Side-chain substitutions in a minibinder against acetylpolyamine aminohydrolase

This site on acetylpolyamine aminohydrolase is built almost entirely from loops, in which aromatic rings lie among glycines and acidic side chains. A binder has to fit that uneven surface while making up for the water it strips from polar groups. All structures and outcomes here are predicted, and none rests on a binding measurement.

Target sequence: MKIVFHESFLETYTGDPAASPGRLDHALALVREVYPLVEPQPCAEEDVLLVHSRYHLESVRRDESVFPMALLAAGATIKASELAWSGEAAFALCRPPGHHASPDSCWGFCYFNNVAIAVQKMLRQGKVENALIIDFDLHYGDGTANTFAGNPAVVYRHVTGRDSASFVNDLETFLDGVRKADLLAVSAGFDRHVNDWGGLLSTKDYESMGEILAQFARERCQGRLFAALEGGYNAFSLGESLAAFCGGIAGQLG

Starting minibinder, 65 residues: MDEFEERQFDFFSRLPGTNPELEQRFIEIQQAVVREGATPEIRRAFDELVAEFERLKREGKLKEK

Computed backbone of the complex, before any changes:
Amino acid sequence: MKIVFHESFLETYTGDPAASPGRLDHALALVREVYPLVEPQPCAEEDVLLVHSRYHLESVRRDESVFPMALLAAGATIKASELAWSGEAAFALCRPPGHHASPDSCWGFCYFNNVAIAVQKMLRQGKVENALIIDFDLHYGDGTANTFAGNPAVVYRHVTGRDSASFVNDLETFLDGVRKADLLAVSAGFDRHVNDWGGLLSTKDYESMGEILAQFARERCQGRLFAALEGGYNAFSLGESLAAFCGGIAGQLG
Amino acid sequence: MDEFEERQFDFFSRLPGTNPELEQRFIEIQQAVVREGATPEIRRAFDELVAEFERLKREGKLKEK
Repeated sequence: MKIVFHESFLETYTGDPAASPGRLDHALALVREVYPLVEPQPCAEEDVLLVHSRYHLESVRRDESVFPMALLAAGATIKASELAWSGEAAFALCRPPGHHASPDSCWGFCYFNNVAIAVQKMLRQGKVENALIIDFDLHYGDGTANTFAGNPAVVYRHVTGRDSASFVNDLETFLDGVRKADLLAVSAGFDRHVNDWGGLLSTKDYESMGEILAQFARERCQGRLFAALEGGYNAFSLGESLAAFCGGIAGQLG
Repeated sequence: MDEFEERQFDFFSRLPGTNPELEQRFIEIQQAVVREGATPEIRRAFDELVAEFERLKREGKLKEK
């Protein structure tokens, strides 16, 4: 398993909670001792246009502190998808997050839809014919759903549940109904942790979801799994949860 | 997207580091939304929280960190 990371992701580019100082420090400290780090390049603007209108691209460009960070986060997620396609599970430890970025608009601390851009690029290159996007962030990824509305090649699932057991079971039950997919992408938000915004899941639950998703990828996706960071705002529980999730994946896929 | 969710995100962009009691109330409201949905009672609790935050802000009683 590989971690896609760039030192610029530690910079404070806005006042948003997603950009807060130190947010990624604990996660990075835990995973860099276990997994190889791979450095991304910013994505091309043509990559952004696979999902977003030129109007939206130009809107984000006007924020000079955000624009280079948003290109880099999308680039990190593209790199993670390329590693996954080659058979190496990958996690893009990046920000700003993406799943609230629609083709023509964005909100919720998002600017470009990192996961959607990576998936759409794989489809356009003909590397995959379909993809499954699992989103276990606290919030429904409306930007991702909007991007792929009416496209049967991409299935989007937001995991839900009223307690930790039903949440994990919702994921398992959904995956049992999926025969196969060419690529598994994960919008990995950790804001459902008991010590974060949503307050539902334990660190162990994130490990279990990593195991479940990696086993599905091994059995049904030719081992092609990548994830990108979405939410998670308590820096300590974010780090513990992200490391546990990656540990669950690595235990099943190597 | 849902107007209520947008209001919660906007409030969350302003709240952290300002008042531990209000932060805990926000967490409790979010957890109630997860369990029960955005019922009229939960929406009112959020409105009251926002109103209290704005009152304390006007009075200079919020932390700036």

Each step is compared with the parent sequence, meaning the best design up to that point. The first parent is the starting design, which the model cannot place reliably on the target.

Step 1, R35Y in the binder's second helix, is predicted to impair binding. An aromatic ring replaces a flexible cation, but neither version has a dependable pose, so no contact explains the difference.

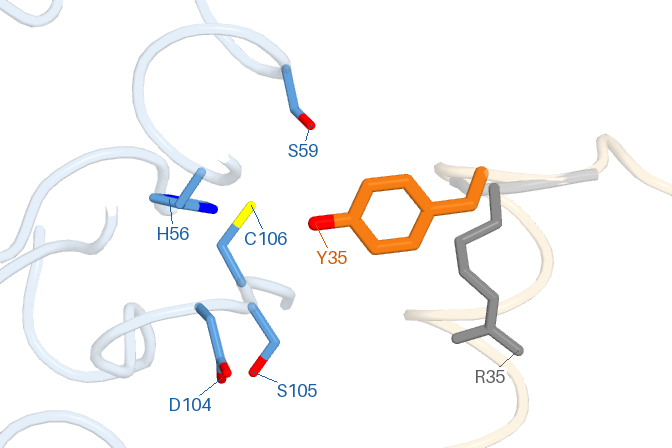
R35Y, with the old binder laid onto the new pose, showing the old side chain in gray, the new one in orange and target His56, Ser59, Asp104, Ser105 and Cys106 in blue. The close-ups each come from a single predicted structure, whose polar contacts are dashed; the discussion ignores those that don't recur across predictions.

Step 2 makes R35G at the same position and is inferior by the score. The binder still has no settled placement. Glycine tends to destabilize helices, which may contribute here.

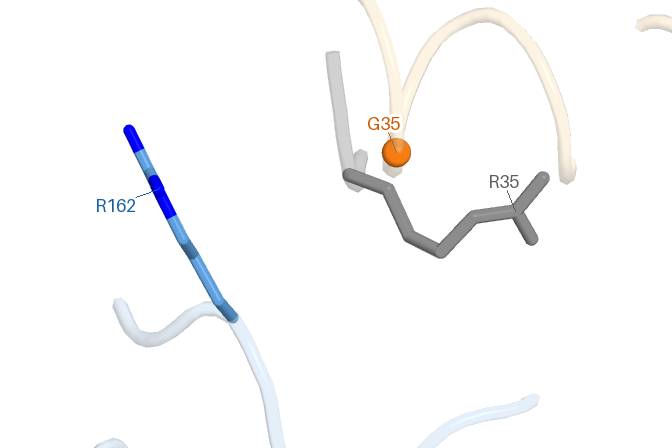
R35G with target Arg162.

In step 3, E6Q/F26R gives a poorer predicted binder. It removes a negative charge from the first helix and exchanges a hydrophobic ring for a cation in the second. The pose remains uncertain, and neither substitution can be singled out.

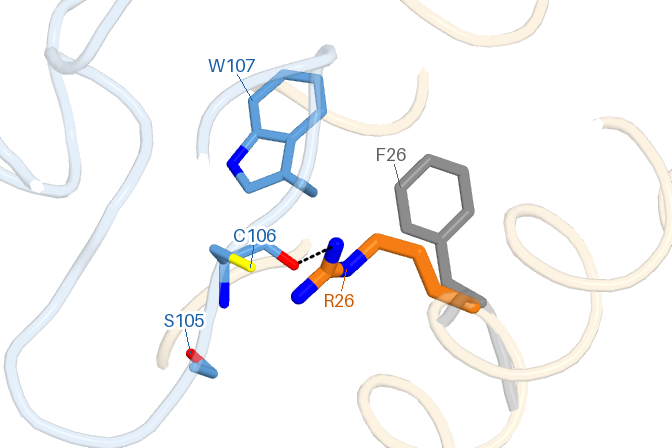
F26R with target Ser105, Cys106 and Trp107, the old binder laid onto the new pose.

Step 4, M1Q/E6R, is predicted to bind far more tightly. The binder now adopts a defined pose, in which Gln1 at its N-terminus and Arg6 in its first helix both rest against target Trp107. Arg6 also forms a salt bridge with target Asp142. Reversing the charge plausibly suits this patch, since a carboxylate repels glutamate and attracts arginine, though the two substitutions are not tested apart. This variant becomes the parent sequence.

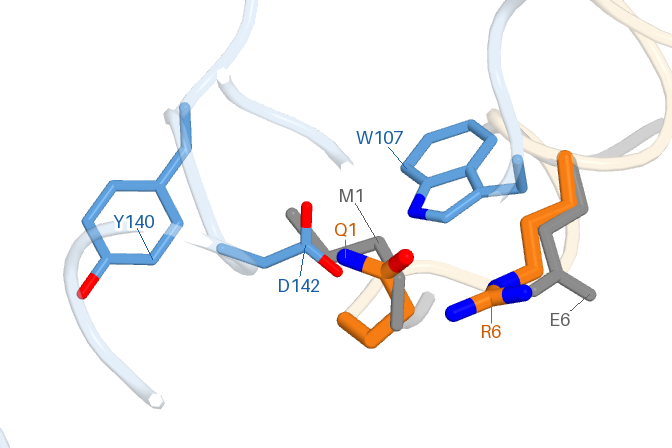
M1Q/E6R with target Trp107, Tyr140 and Asp142.

With P16H in step 5, the modelled interaction gets much stronger. In the loop after the binder's first helix, Pro16 only grazes target Pro17, whereas His16 lies against it. Binder Ile27 also gains contact with target Trp197, while binder Val34 leaves target Gly198. The flat imidazole may be a better partner for the proline ring, and a freer backbone may let the helices settle differently. His16 is carried forward.

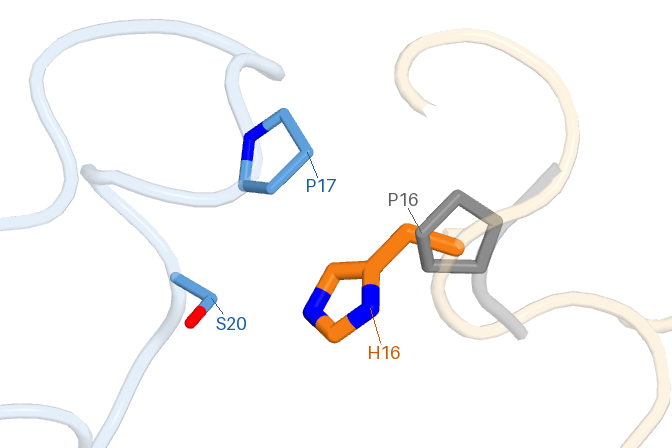
P16H with target Pro17 and Ser20.

Step 6 introduces F26W in the second helix and is predicted to impair binding. Either ring meets target Trp197, but with tryptophan, binder Phe12 loses target Phe109 and Tyr233, and binder Val34 loses target Leu138. The bulkier indole seems to keep its own contact at the expense of packing elsewhere.

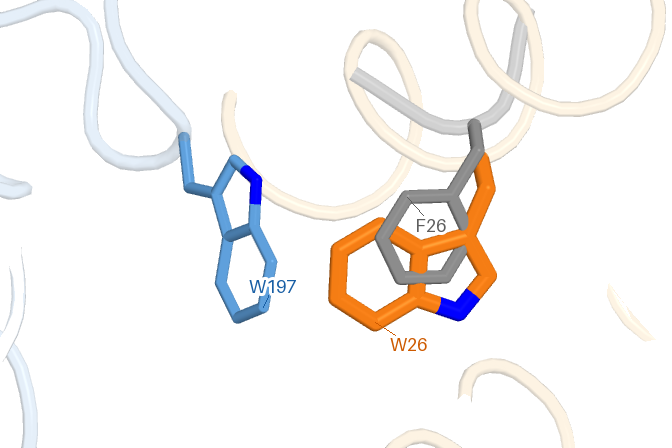
F26W with target Trp197.

Step 7, S13H/Q30I, is predicted to improve binding. In the first helix, Ser13 hardly reaches target Gly15, Asp16, Pro17 and Phe109, while His13 fits against them and forms a hydrogen bond to Asp16. In the second helix, Ile30 meets target Trp197 as Gln30 does, but offers the indole a wholly nonpolar side chain. Binder Gln8 also comes into contact with Trp197. Either substitution could account for the gain, and both enter the parent sequence.

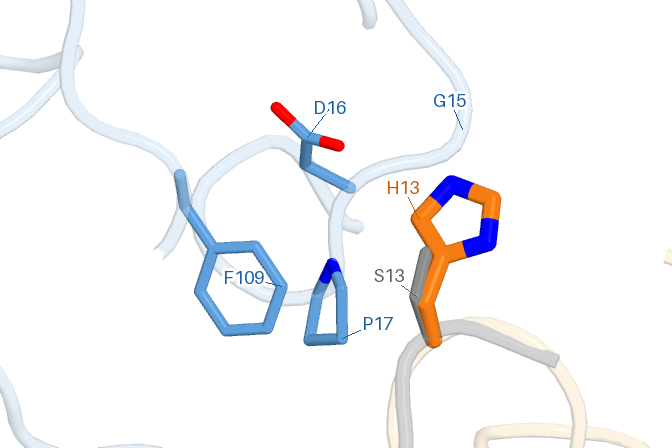
S13H with target Gly15, Asp16, Pro17 and Phe109.

Step 8 puts E5R/F12I in the first helix and yields a far poorer predicted binder. In the parent, Glu5 leans on target His139, and Phe12 sits among target Pro17, Phe109, Trp197 and Tyr233. The variant can no longer be placed with confidence. A short, branched isoleucine probably cannot span that cluster of rings, although the charge reversal may also matter.

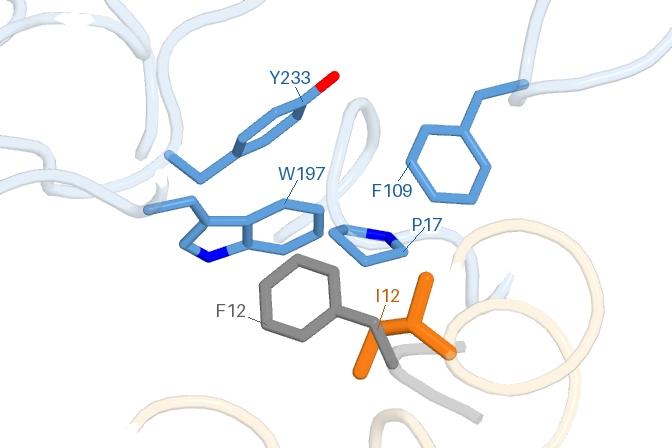
F12I with target Pro17, Phe109, Trp197 and Tyr233.

In step 9, Q8R/H13Y, also in the first helix, is predicted to bind much more weakly. Arg8 only brushes target Trp197, against which Gln8 sits closely. Tyr13 keeps target Gly15 and Asp16 but gives up Pro17, Phe109 and the hydrogen bond to Asp16. Tyrosine may be too long to reproduce the histidine's geometry, but contacts suffer at both positions, so the cause is unresolved.

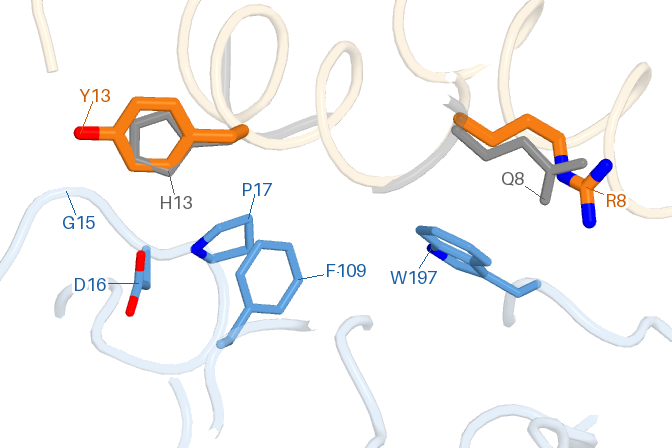
Q8R/H13Y with target Gly15, Asp16, Pro17, Phe109 and Trp197.

The loop substitution H16F, step 10, is far inferior by the score. Phe16 retains target Pro17 and adds Ser20. Binder Gln31 gains target Gly198, and binder Arg6 recovers its salt bridge to target Asp142, which the current parent lacks. However, binder Gln8 loses target Trp197, and binder His13 loses target Pro17 and Phe109. The larger, nonpolar ring appears to shift the first helix away from contacts worth more than those gained.

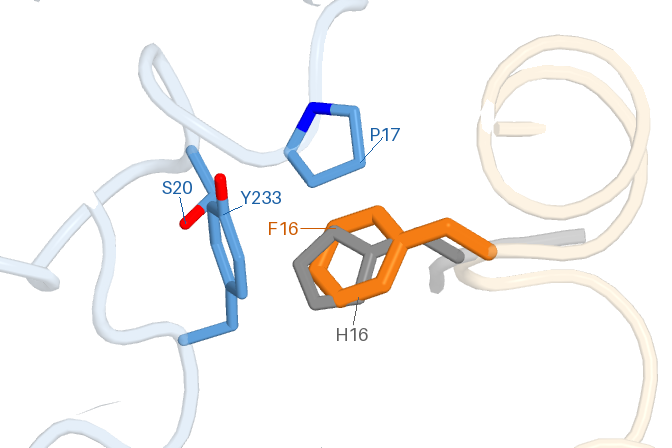
H16F with target Pro17, Ser20 and Tyr233.

Step 11, F12Y/H13S, leaves predicted binding about the same. Tyr12 meets the same target residues as Phe12, suggesting that the cluster has room for a hydroxyl. Ser13 loses the hydrogen bond to target Asp16 and most of the histidine's packing. Either tyrosine offsets that loss or His13 contributes less than its contacts imply. The parent sequence is retained.

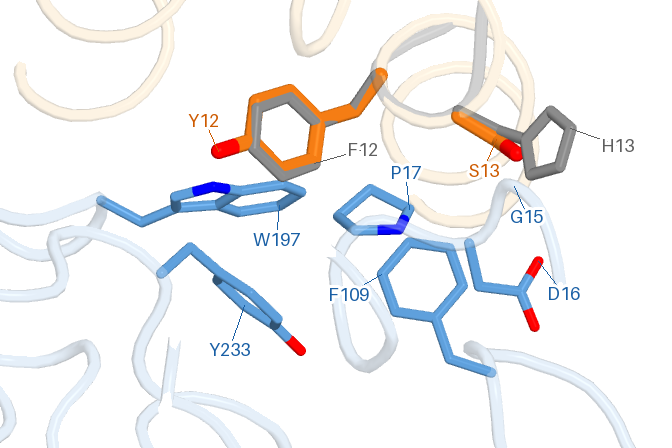
F12Y/H13S with target Gly15, Asp16, Pro17, Phe109, Trp197 and Tyr233.

With F12I/I27A in step 12, the modelled interaction gets far weaker. The binder loses the ring at position 12 and most of the second-helix side chain at 27, both of which touch target Trp197 in the parent, and no reliable pose remains. This agrees with step 8 in pointing to a need for an aromatic residue at 12, though F12I has a companion substitution both times.

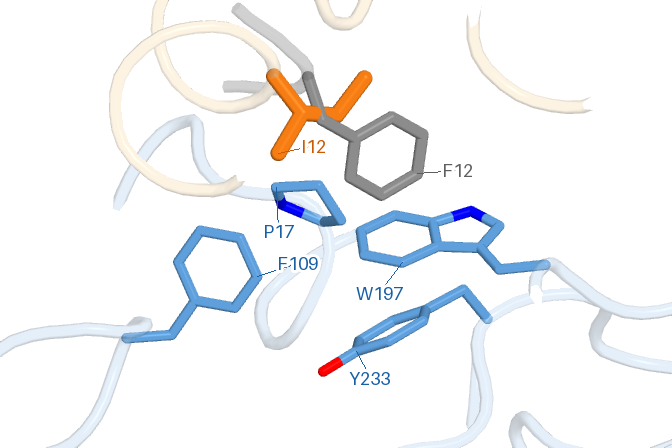
F12I with target Pro17, Phe109, Trp197 and Tyr233.

Step 13, Q8L/I27T, is predicted to impair binding severely. Binder Gln8 and Ile27 approach target Trp197 from different helices, and with both replaced the placement becomes uncertain. Threonine offers the indole less nonpolar surface, while leucine trades a slender amide for a branched hydrocarbon. Either could spoil the fit.

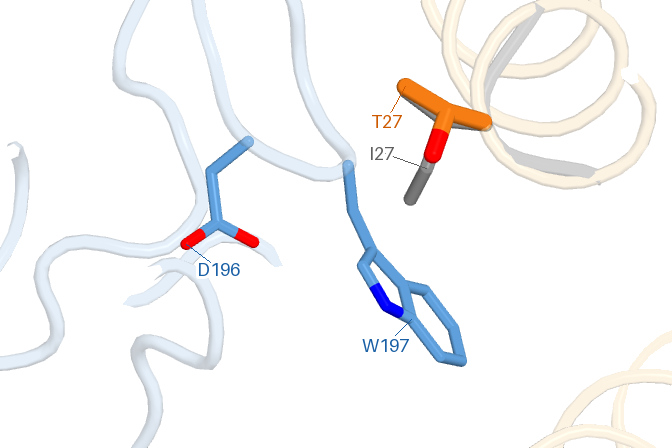
I27T with target Asp196 and Trp197, the variant laid onto the earlier design's pose.

Step 14 tries Q8L/H16Y, a much poorer predicted binder. The parent's contacts from Gln8 to target Trp197 and from His16 to target Pro17 give way to an ill-defined pose. Both substitutions are suspect, since Q8L also appears in step 13 and tyrosine resembles the phenylalanine of step 10.

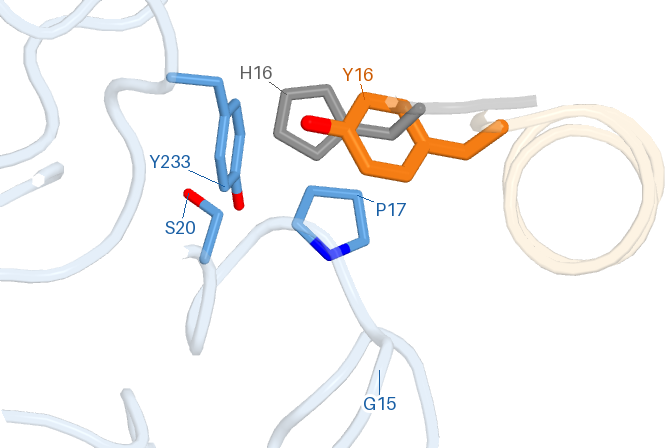
H16Y with target Gly15, Pro17, Ser20 and Tyr233.

In step 15, F26L is predicted to bind more weakly. Phe26 reaches target Trp197, but Leu26 makes no consistent contact with the target. Binder Glu5, Gln8 and His13 also lose target His139, Trp197 and Pro17, respectively, although Arg6 regains its salt bridge. Together with step 6, this suggests that leucine is too small here and tryptophan too large.

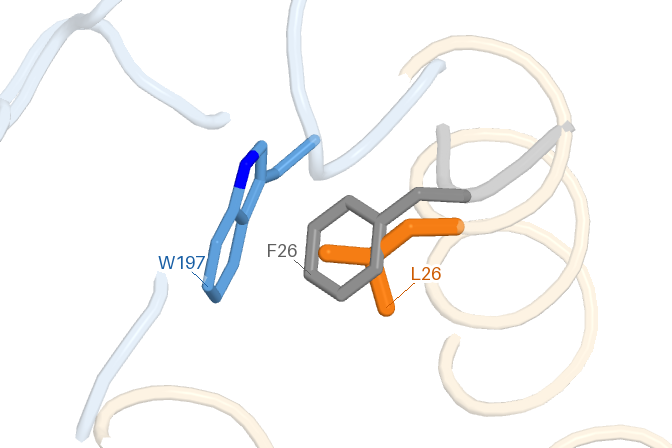
F26L with target Trp197.

The best design overall comes from step 7 and carries M1Q/E6R/S13H/P16H/Q30I. It has a confidently modelled interface and is predicted to bind far more tightly than the start.

Final sequence: QDEFERRQFDFFHRLHGTNPELEQRFIEIIQAVVREGATPEIRRAFDELVAEFERLKREGKLKEK

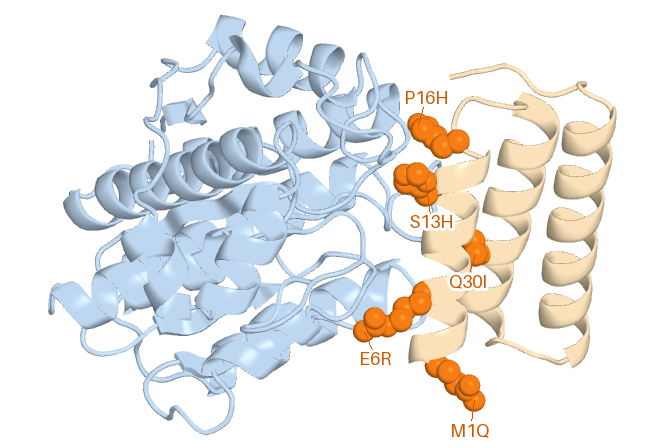
The whole final complex, with the target in pale blue, the binder in pale orange and side chains that differ from the start as orange spheres.

The predictions favor a binder that surrounds target Trp197, here with Gln8, Phe9, Phe12, Phe26, Ile27 and Ile30. Aromatic residues on the first helix reach furthest across the site: Phe9 also meets target Trp107, Gly108, Phe109 and His139, while phenylalanine, or apparently tyrosine, at 12 meets target Pro17, Phe109 and Tyr233. On the second helix, the favored pattern is phenylalanine at 26 with isoleucines at 27 and 30. Binder Gln31 adds hydrogen bonding to the target backbone at Val194 and Asp196, and binder Val34 covers target Leu138, though these two, like Phe9, are never varied.

Around this core, the predictions favor histidine at binder position 16 against target Pro17, and Arg6, introduced with Gln1, beside target Trp107. Histidine at 13 fits target Asp16, although serine is tolerated alongside Tyr12. They disfavor a larger ring at 16, resizing Phe26, and combinations that remove the ring at 12, shrink Ile27 or replace Gln8. An added salt bridge is not predicted to make up for packing lost around target Trp197 and Pro17.